The target is Rpo11, a subunit of DNA-directed RNA polymerase from the Asgard group of archaea. Its binding site is a largely helical surface of hydrophobic side chains interspersed with charged ones.

Target sequence: MKVIENTKYQLVAEIRGEGHSFCNLLRKTLLEEESVEFAGYNIDHPLLASPVFTLRTKRRQANVVLREGLDRMLARTDEFRKRFEQAVSDHGIDQSA

Starting binder, a three-helix minibinder of 63 residues: SKKAVVEILLDFADELERKGDGFLSRLFRETAEIVAKAPESANPVALVMAHFDKVRRLVKENR

Structure prediction before any mutation:
């Protein structure tokens, strides 16, 4: 992530190597927080440009809100990765490569 | 087996939506779409794990 702006209540950053999938997940995760006033992204040229993500918060610092949201995403992703692996095993789908 | 993986993912997404976890619900739905669109020769479990690993890496890189 390349930080373009980092003020108290606004973070603007370029998300390298990703398109709509990750940015949409991040946007929706951040919007679950009561302190998030705006979360969105734009891709000027989907084939050539990286997404530019904007987070605007109230009462809490934007970079803190972002980091806490990413930590929650990581923890929940790891939890459900394990649950998925168990479900695959329970259904007899052995594709462990 | 592709159908079985898609069904597992959608069942998790429905459970998470009922529990109000919008992040993981959408993650599982997006992953199910990736698996459903993949060719039949693809390993559906490997596709899911690759997608989870990609999301994990991007989260770590942006912390």
């Amino acid at each position: 992530m390349k930080v373009i702006e980092n003020t108290k209540y606004q973070l603007v950053a370029e998300i390298r190597g990703e398109g709509h999938s990750f940015c949409n997940l991040l946007r929706k995760t951040l919007l679950e927080e009561e302190s998030v006033e705006f979360a969105g992204y734009n891709i000027d040229h989907p084939l050539l440009a990286s997404p530019v993500f904007t987070l605007r918060t109230k009462r809490r610092q934007a970079n803190v809100v972002l980091r806490e949201g990413l930590d929650r995403m990581l923890a929940r992703t790891d939890e459900f990765r394990k649950r998925f692996e168990q479900a695959v095993s329970d259904h007899g789908i052995d594709q462990s490569a | 087996s592709k159908k079985a993986v898609v069904e597992i993912l959608l069942d998790f997404a429905d459970e998470l939506e009922r529990k109000g976890d919008g992040f993981l619900s959408r993650l599982f739905r997006e992953t199910a779409e990736i698996v459903a669109k993949a060719p039949e020769s693809a390993n559906p479990v490997a596709l899911v794990m690759a997608h989870f690993d990609k999301v994990r890496r991007l989260v770590k890189e942006n912390r």

All structures and binding effects come from a computational model rather than from measurement. Each mutant is compared with the parent, the best design up to that point, and its changes are carried forward only if it improves on that parent.

Asn62 to Lys, near the end of binder helix 3, is predicted to harm binding. The asparagine lies against target Met1 and hydrogen bonds to its backbone. A longer, charged lysine may be unable to do the same, but the mutant cannot be placed reliably on the target.

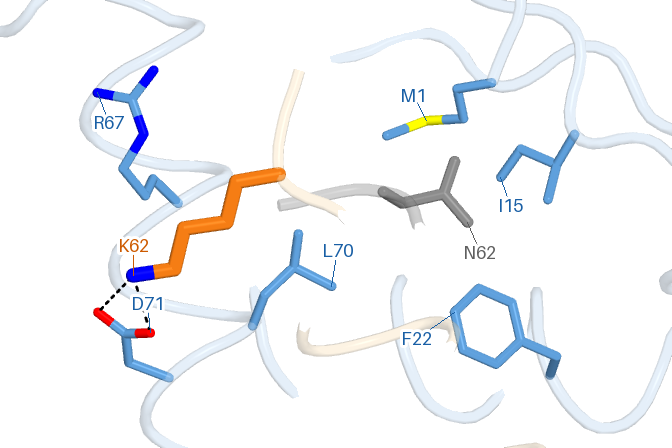
Asn62 to Lys near target Met1, Arg67 and Asp71, with the old side chain gray, the new one orange and target residues blue. Here and below, any dashes link polar atoms that lie close in one sampled model; a bond that most other predictions lack is treated as absent in the text.

For Phe52 to Arg, in helix 3, the predicted outcome is a large gain, and this mutant becomes the parent. Phenylalanine rests on target Arg81 and Phe84. Arginine instead runs along target Thr77, Phe80 and Arg81, hydrogen bonds to the Thr77 backbone and forms a salt bridge with Asp78. This combination of packing and polar bonding appears to outweigh the nearby positive charge of Arg81. Binder helix 2 also gains contacts, while helix 1 loses some.

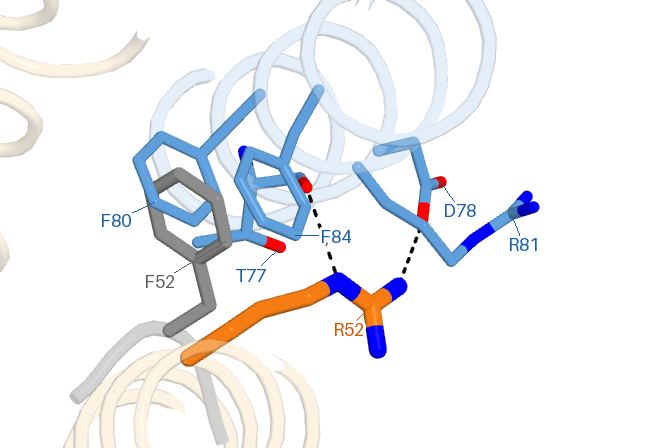
Phe52 to Arg beside target Thr77, Asp78, Phe80, Arg81 and Phe84.

With Val45 to Leu, Arg52 to Met and Glu61 to Ser, all in helix 3, the binder is expected to be a looser partner. Leu45 adds contact with target Val88, and Ser61 gives up only a glancing touch on target Met1. Methionine still meets target Thr77 and Phe80 but lacks arginine's hydrogen bond and salt bridge, a plausible cause that is not tested alone.

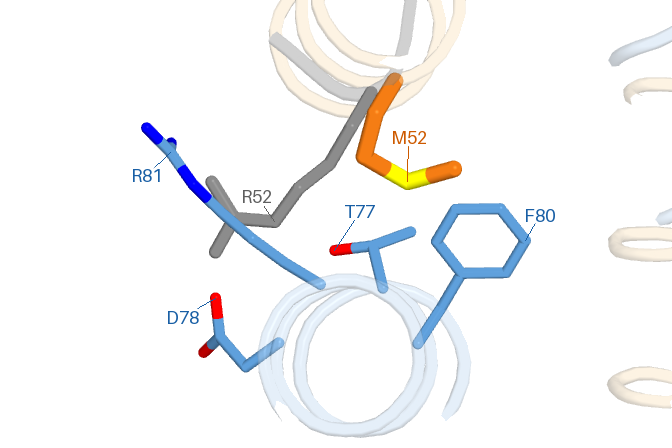
Arg52 to Met beside target Thr77, Asp78, Phe80 and Arg81.

Under Val5 to Glu, in helix 1, computed affinity falls sharply. Valine sits against target Phe84, and the mutant yields no dependable complex. Burying a carboxylate against an aromatic ring is probably costly.

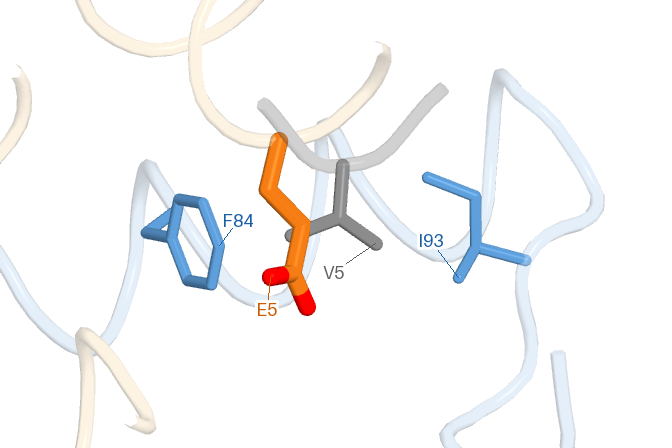
Val5 to Glu near target Phe84 and Ile93.

Together, Ile8 to Tyr, Glu30 to Gln and Arg56 to Trp, one in each helix, are predicted to be very harmful. Tyr8 keeps target Phe84 and Ala87, trades His91 for Ile93 and bonds to the Arg83 backbone. Gln30 bonds to the backbone of target Ser21, glutamate's partner, and touches Leu25. Trp56 retains packing on target Leu74 but loses arginine's hydrogen bonds to Leu74 and Thr77 and its salt bridge to Asp78, which may account for part of the decline.

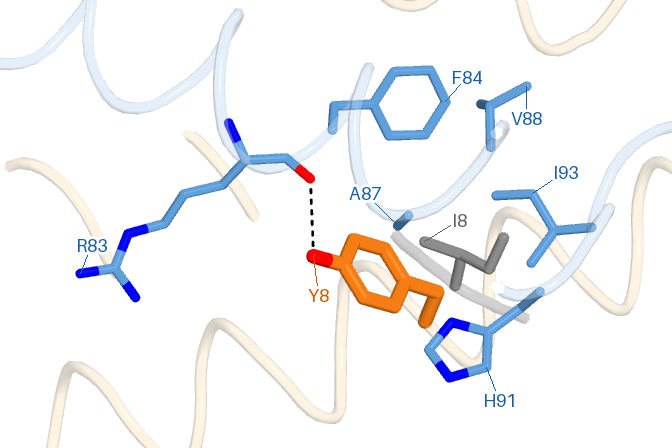
Ile8 to Tyr among target Arg83, Phe84, Ala87, His91 and Ile93.

The modelled outcome of Leu24 to Glu, Val48 to Met and Val55 to Leu is a large loss. In the parent, Leu24 of helix 2 covers target Arg76, Glu79 and Phe80. In helix 3, Val48 meets target Phe80 and Phe84, and Val55 meets target Leu25 and Thr77. The larger replacements for valine may crowd the interface, but without a credible bound structure the cause remains open.

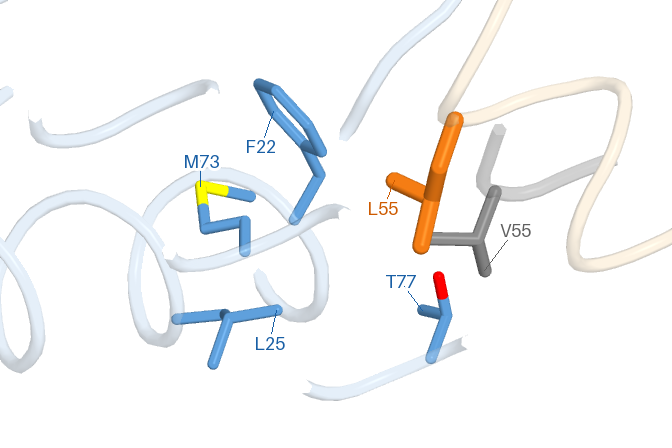
Val55 to Leu near target Phe22, Leu25, Met73 and Thr77.

With Val59 to Ile, in helix 3, the binder is predicted to be an essentially unchanged partner, so valine stays. Both side chains contact target Phe22, Leu70, Met73 and Leu74. This hydrophobic patch seems to accommodate the extra carbon without rewarding it.

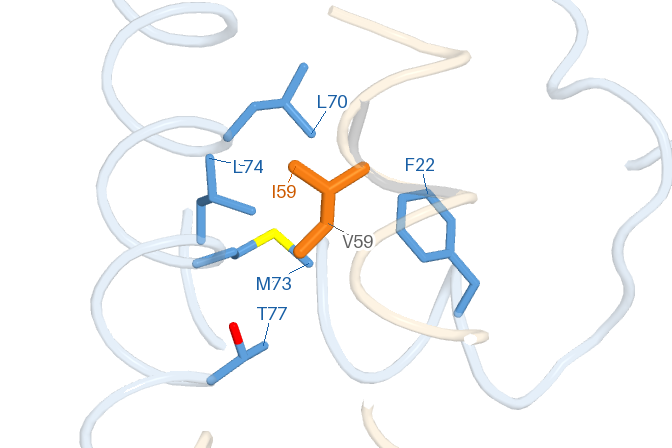
Val59 to Ile among target Phe22, Leu70, Met73 and Leu74.

Under Arg56 to Phe, predicted affinity moves downward. Like tryptophan, phenylalanine keeps contact with target Leu74 but forfeits the hydrogen bonds and the salt bridge to target Asp78. Made alone, this change suggests that packing cannot replace arginine's polar interactions.

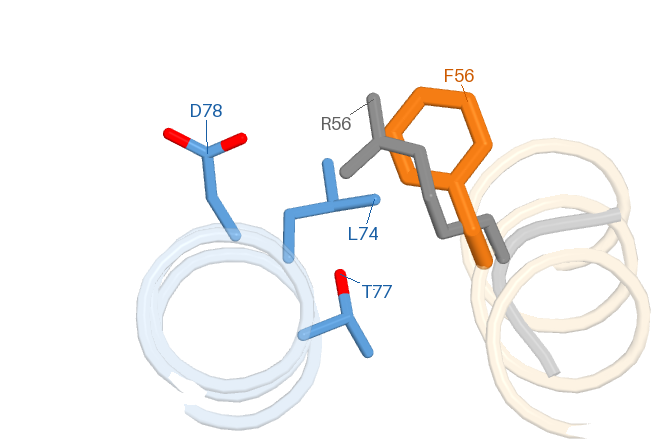
Arg56 to Phe beside target Leu74, Thr77 and Asp78.

Combining Phe23 to Trp, Asn43 to Phe and Lys54 to Tyr is computed to be severely harmful. In the parent, Phe23 of helix 2 fits against target Leu25, Met73 and Arg76, loop residue Asn43 has no stable contact, and Lys54 of helix 3 pairs with target Glu18. The mutant's binding mode is uncertain, so the effects of added bulk and lost charge cannot be separated.

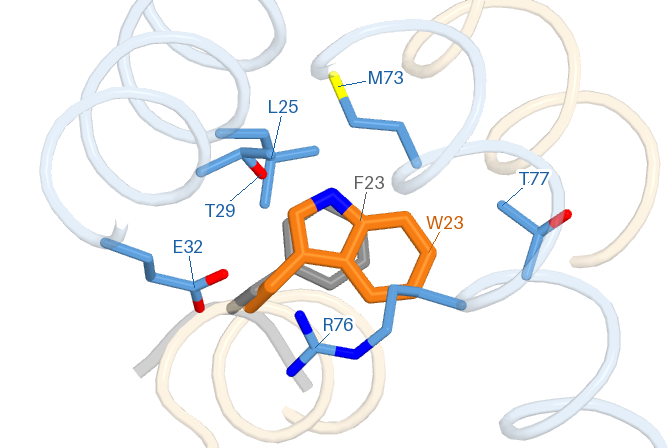
Phe23 to Trp, overlaid on the parent's pose, near target Leu25, Met73 and Arg76.

For Arg26 to Ser, Val48 to Leu and Arg56 to His, the predicted result is a heavy loss. Arg26, in helix 2, lies across target Asn24, Leu25 and Lys28. Serine would cover less of that surface, leucine may crowd target Phe80 and Phe84, and the mostly neutral histidine is a poor salt-bridge partner for target Asp78. No trustworthy complex emerges to distinguish these possibilities.

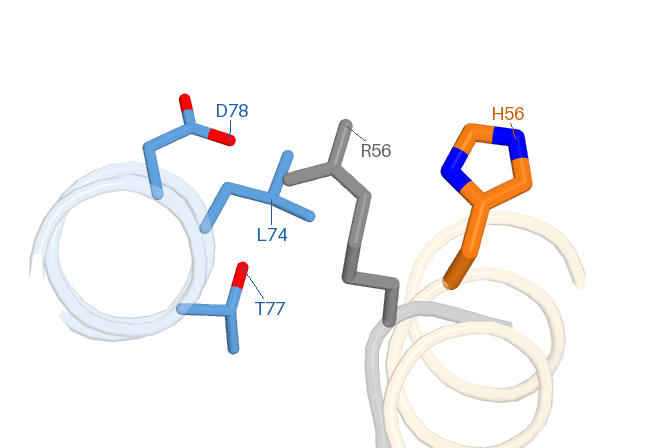
Arg56 to His, overlaid on the parent's pose, near target Leu74, Thr77 and Asp78.

Leu58 to Ala, in helix 3, is expected to make the binder a tighter partner, and this mutant becomes the parent. Alanine touches target Glu18 and Phe22, as leucine does. Some neighboring contacts disappear, including the salt bridge from binder Lys54 to target Glu18, so the contacts do not explain the gain.

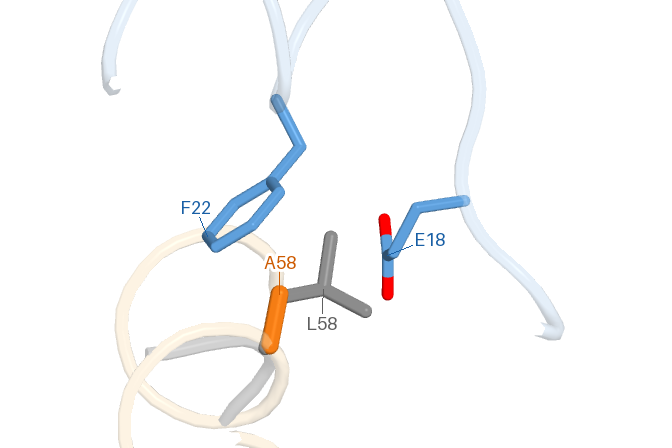
Leu58 to Ala beside target Glu18 and Phe22.

Under Leu27 to Phe, in helix 2, modelled affinity declines. The side chain keeps target Phe80 but exchanges Leu25 for Thr77, and binder Glu30 loses its packing against target Ser21. A rigid ring may fit this space less well than leucine.

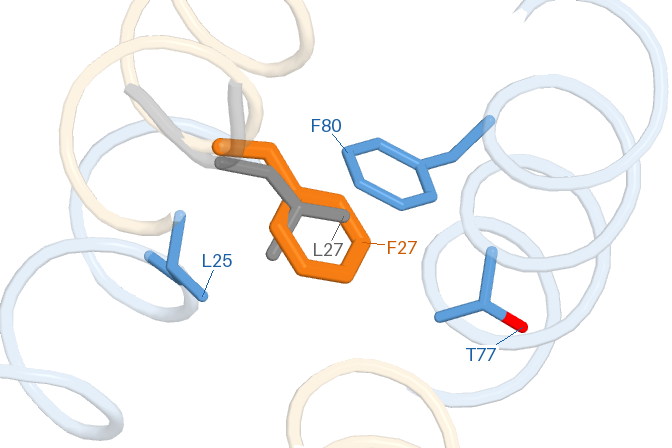
Leu27 to Phe among target Leu25, Thr77 and Phe80.

Asp21 to Pro, Leu24 to Met and Arg56 to Leu are jointly predicted to be harmful. Met24 preserves leucine's contacts. Proline, in the loop before helix 2, removes a salt bridge to target Arg76 along with a possible repulsion from target Glu32. Leu56 only grazes target Leu74 and Thr77 and cannot pair with Asp78. The missing polar bonds are a likely explanation.

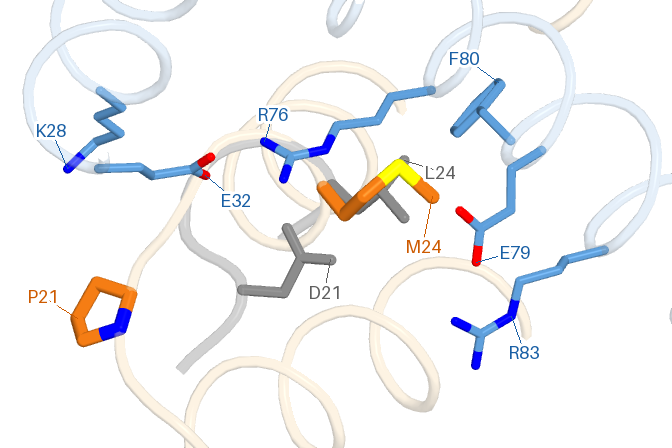
Leu24 to Met and Asp21 to Pro near target Glu32, Arg76, Glu79 and Phe80.

The computed outcome for Val59 to Lys is a large loss. Valine nestles against target Leu70, Met73 and Leu74, whereas the mutant finds no well-defined position on the target. Since isoleucine is tolerated, the likely problem is a long, charged side chain in a hydrophobic patch.

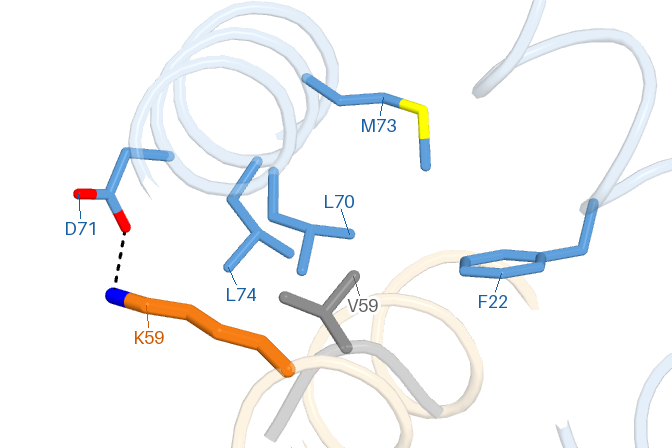
Val59 to Lys among target Phe22, Leu70, Met73 and Leu74.

With Met49 to Thr, in helix 3, the binder is predicted to be about as tight a partner as before, and methionine is retained. Threonine gives up packing on target Arg81 and Phe84, which suggests that these contacts contribute little.

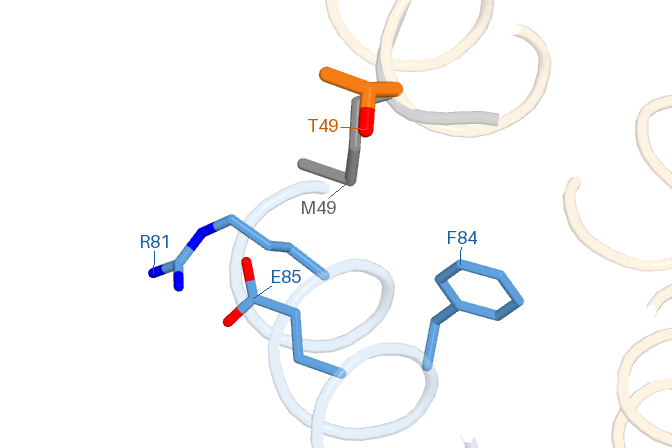
Met49 to Thr near target Arg81, Phe84 and Glu85.

Under Leu16 to Tyr, Leu24 to Glu and Arg26 to Ala, predicted affinity moves upward, and all three are kept. In helix 1, Leu16 scarcely reaches target Arg83, whereas tyrosine hydrogen bonds to target Glu79 and Arg83. Glu24 leaves target Phe80 and replaces binder Asp21 as the salt-bridge partner of target Arg76, despite the like charge of Glu79 nearby. Ala26 keeps only target Lys28, and binder Glu15 regains a salt bridge to target Arg83. The new polar bonds may drive the gain, but no change is isolated, and Leu24 to Glu also occurs in an earlier, much poorer mutant.

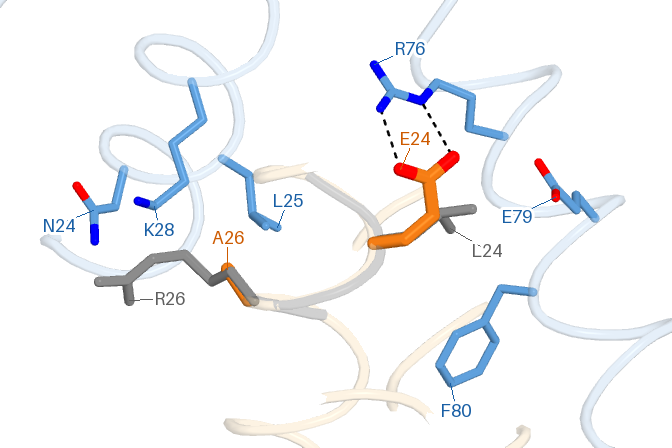
Leu24 to Glu and Arg26 to Ala near target Lys28, Arg76, Glu79 and Phe80.

This mutant is the best design overall. It carries Leu16 to Tyr, Leu24 to Glu, Arg26 to Ala, Phe52 to Arg and Leu58 to Ala. Its interface is modelled with confidence, and its predicted binding is far better than that of the starting binder.

Final sequence: SKKAVVEILLDFADEYERKGDGFESALFRETAEIVAKAPESANPVALVMAHRDKVRRAVKENR

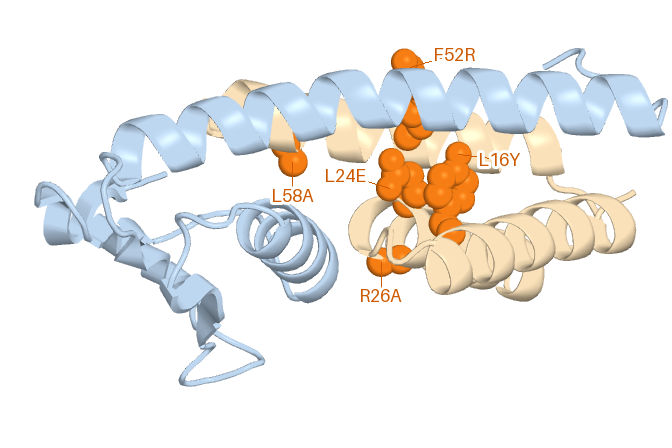
The final complex, with the target pale blue, the binder pale orange and side chains that differ from the start as orange spheres.

For this target, the predictions favor hydrophobic cover supported by well-placed polar bonds. Binder Val5, Ile8, Leu9, Leu27, Phe28 and Val48 cover the region around target Phe80 and Phe84, while valine or isoleucine at binder position 59 suits the patch at target Leu70, Met73 and Leu74. Arginine is preferred at binder positions 52 and 56, where it both packs and bonds around target Thr77 and Asp78, and alanine is preferred to leucine at 58. Binder Tyr16, Glu24 and Ala26 are favored as a set, with the first two engaging target Arg76, Glu79 and Arg83. In the binder, the predictions argue against charge at 5 or 59, an aromatic ring at 27 or 56, and lysine in place of Asn62. Larger side chains at 23, 48 and 55 also warrant caution, although that evidence comes only from combined changes.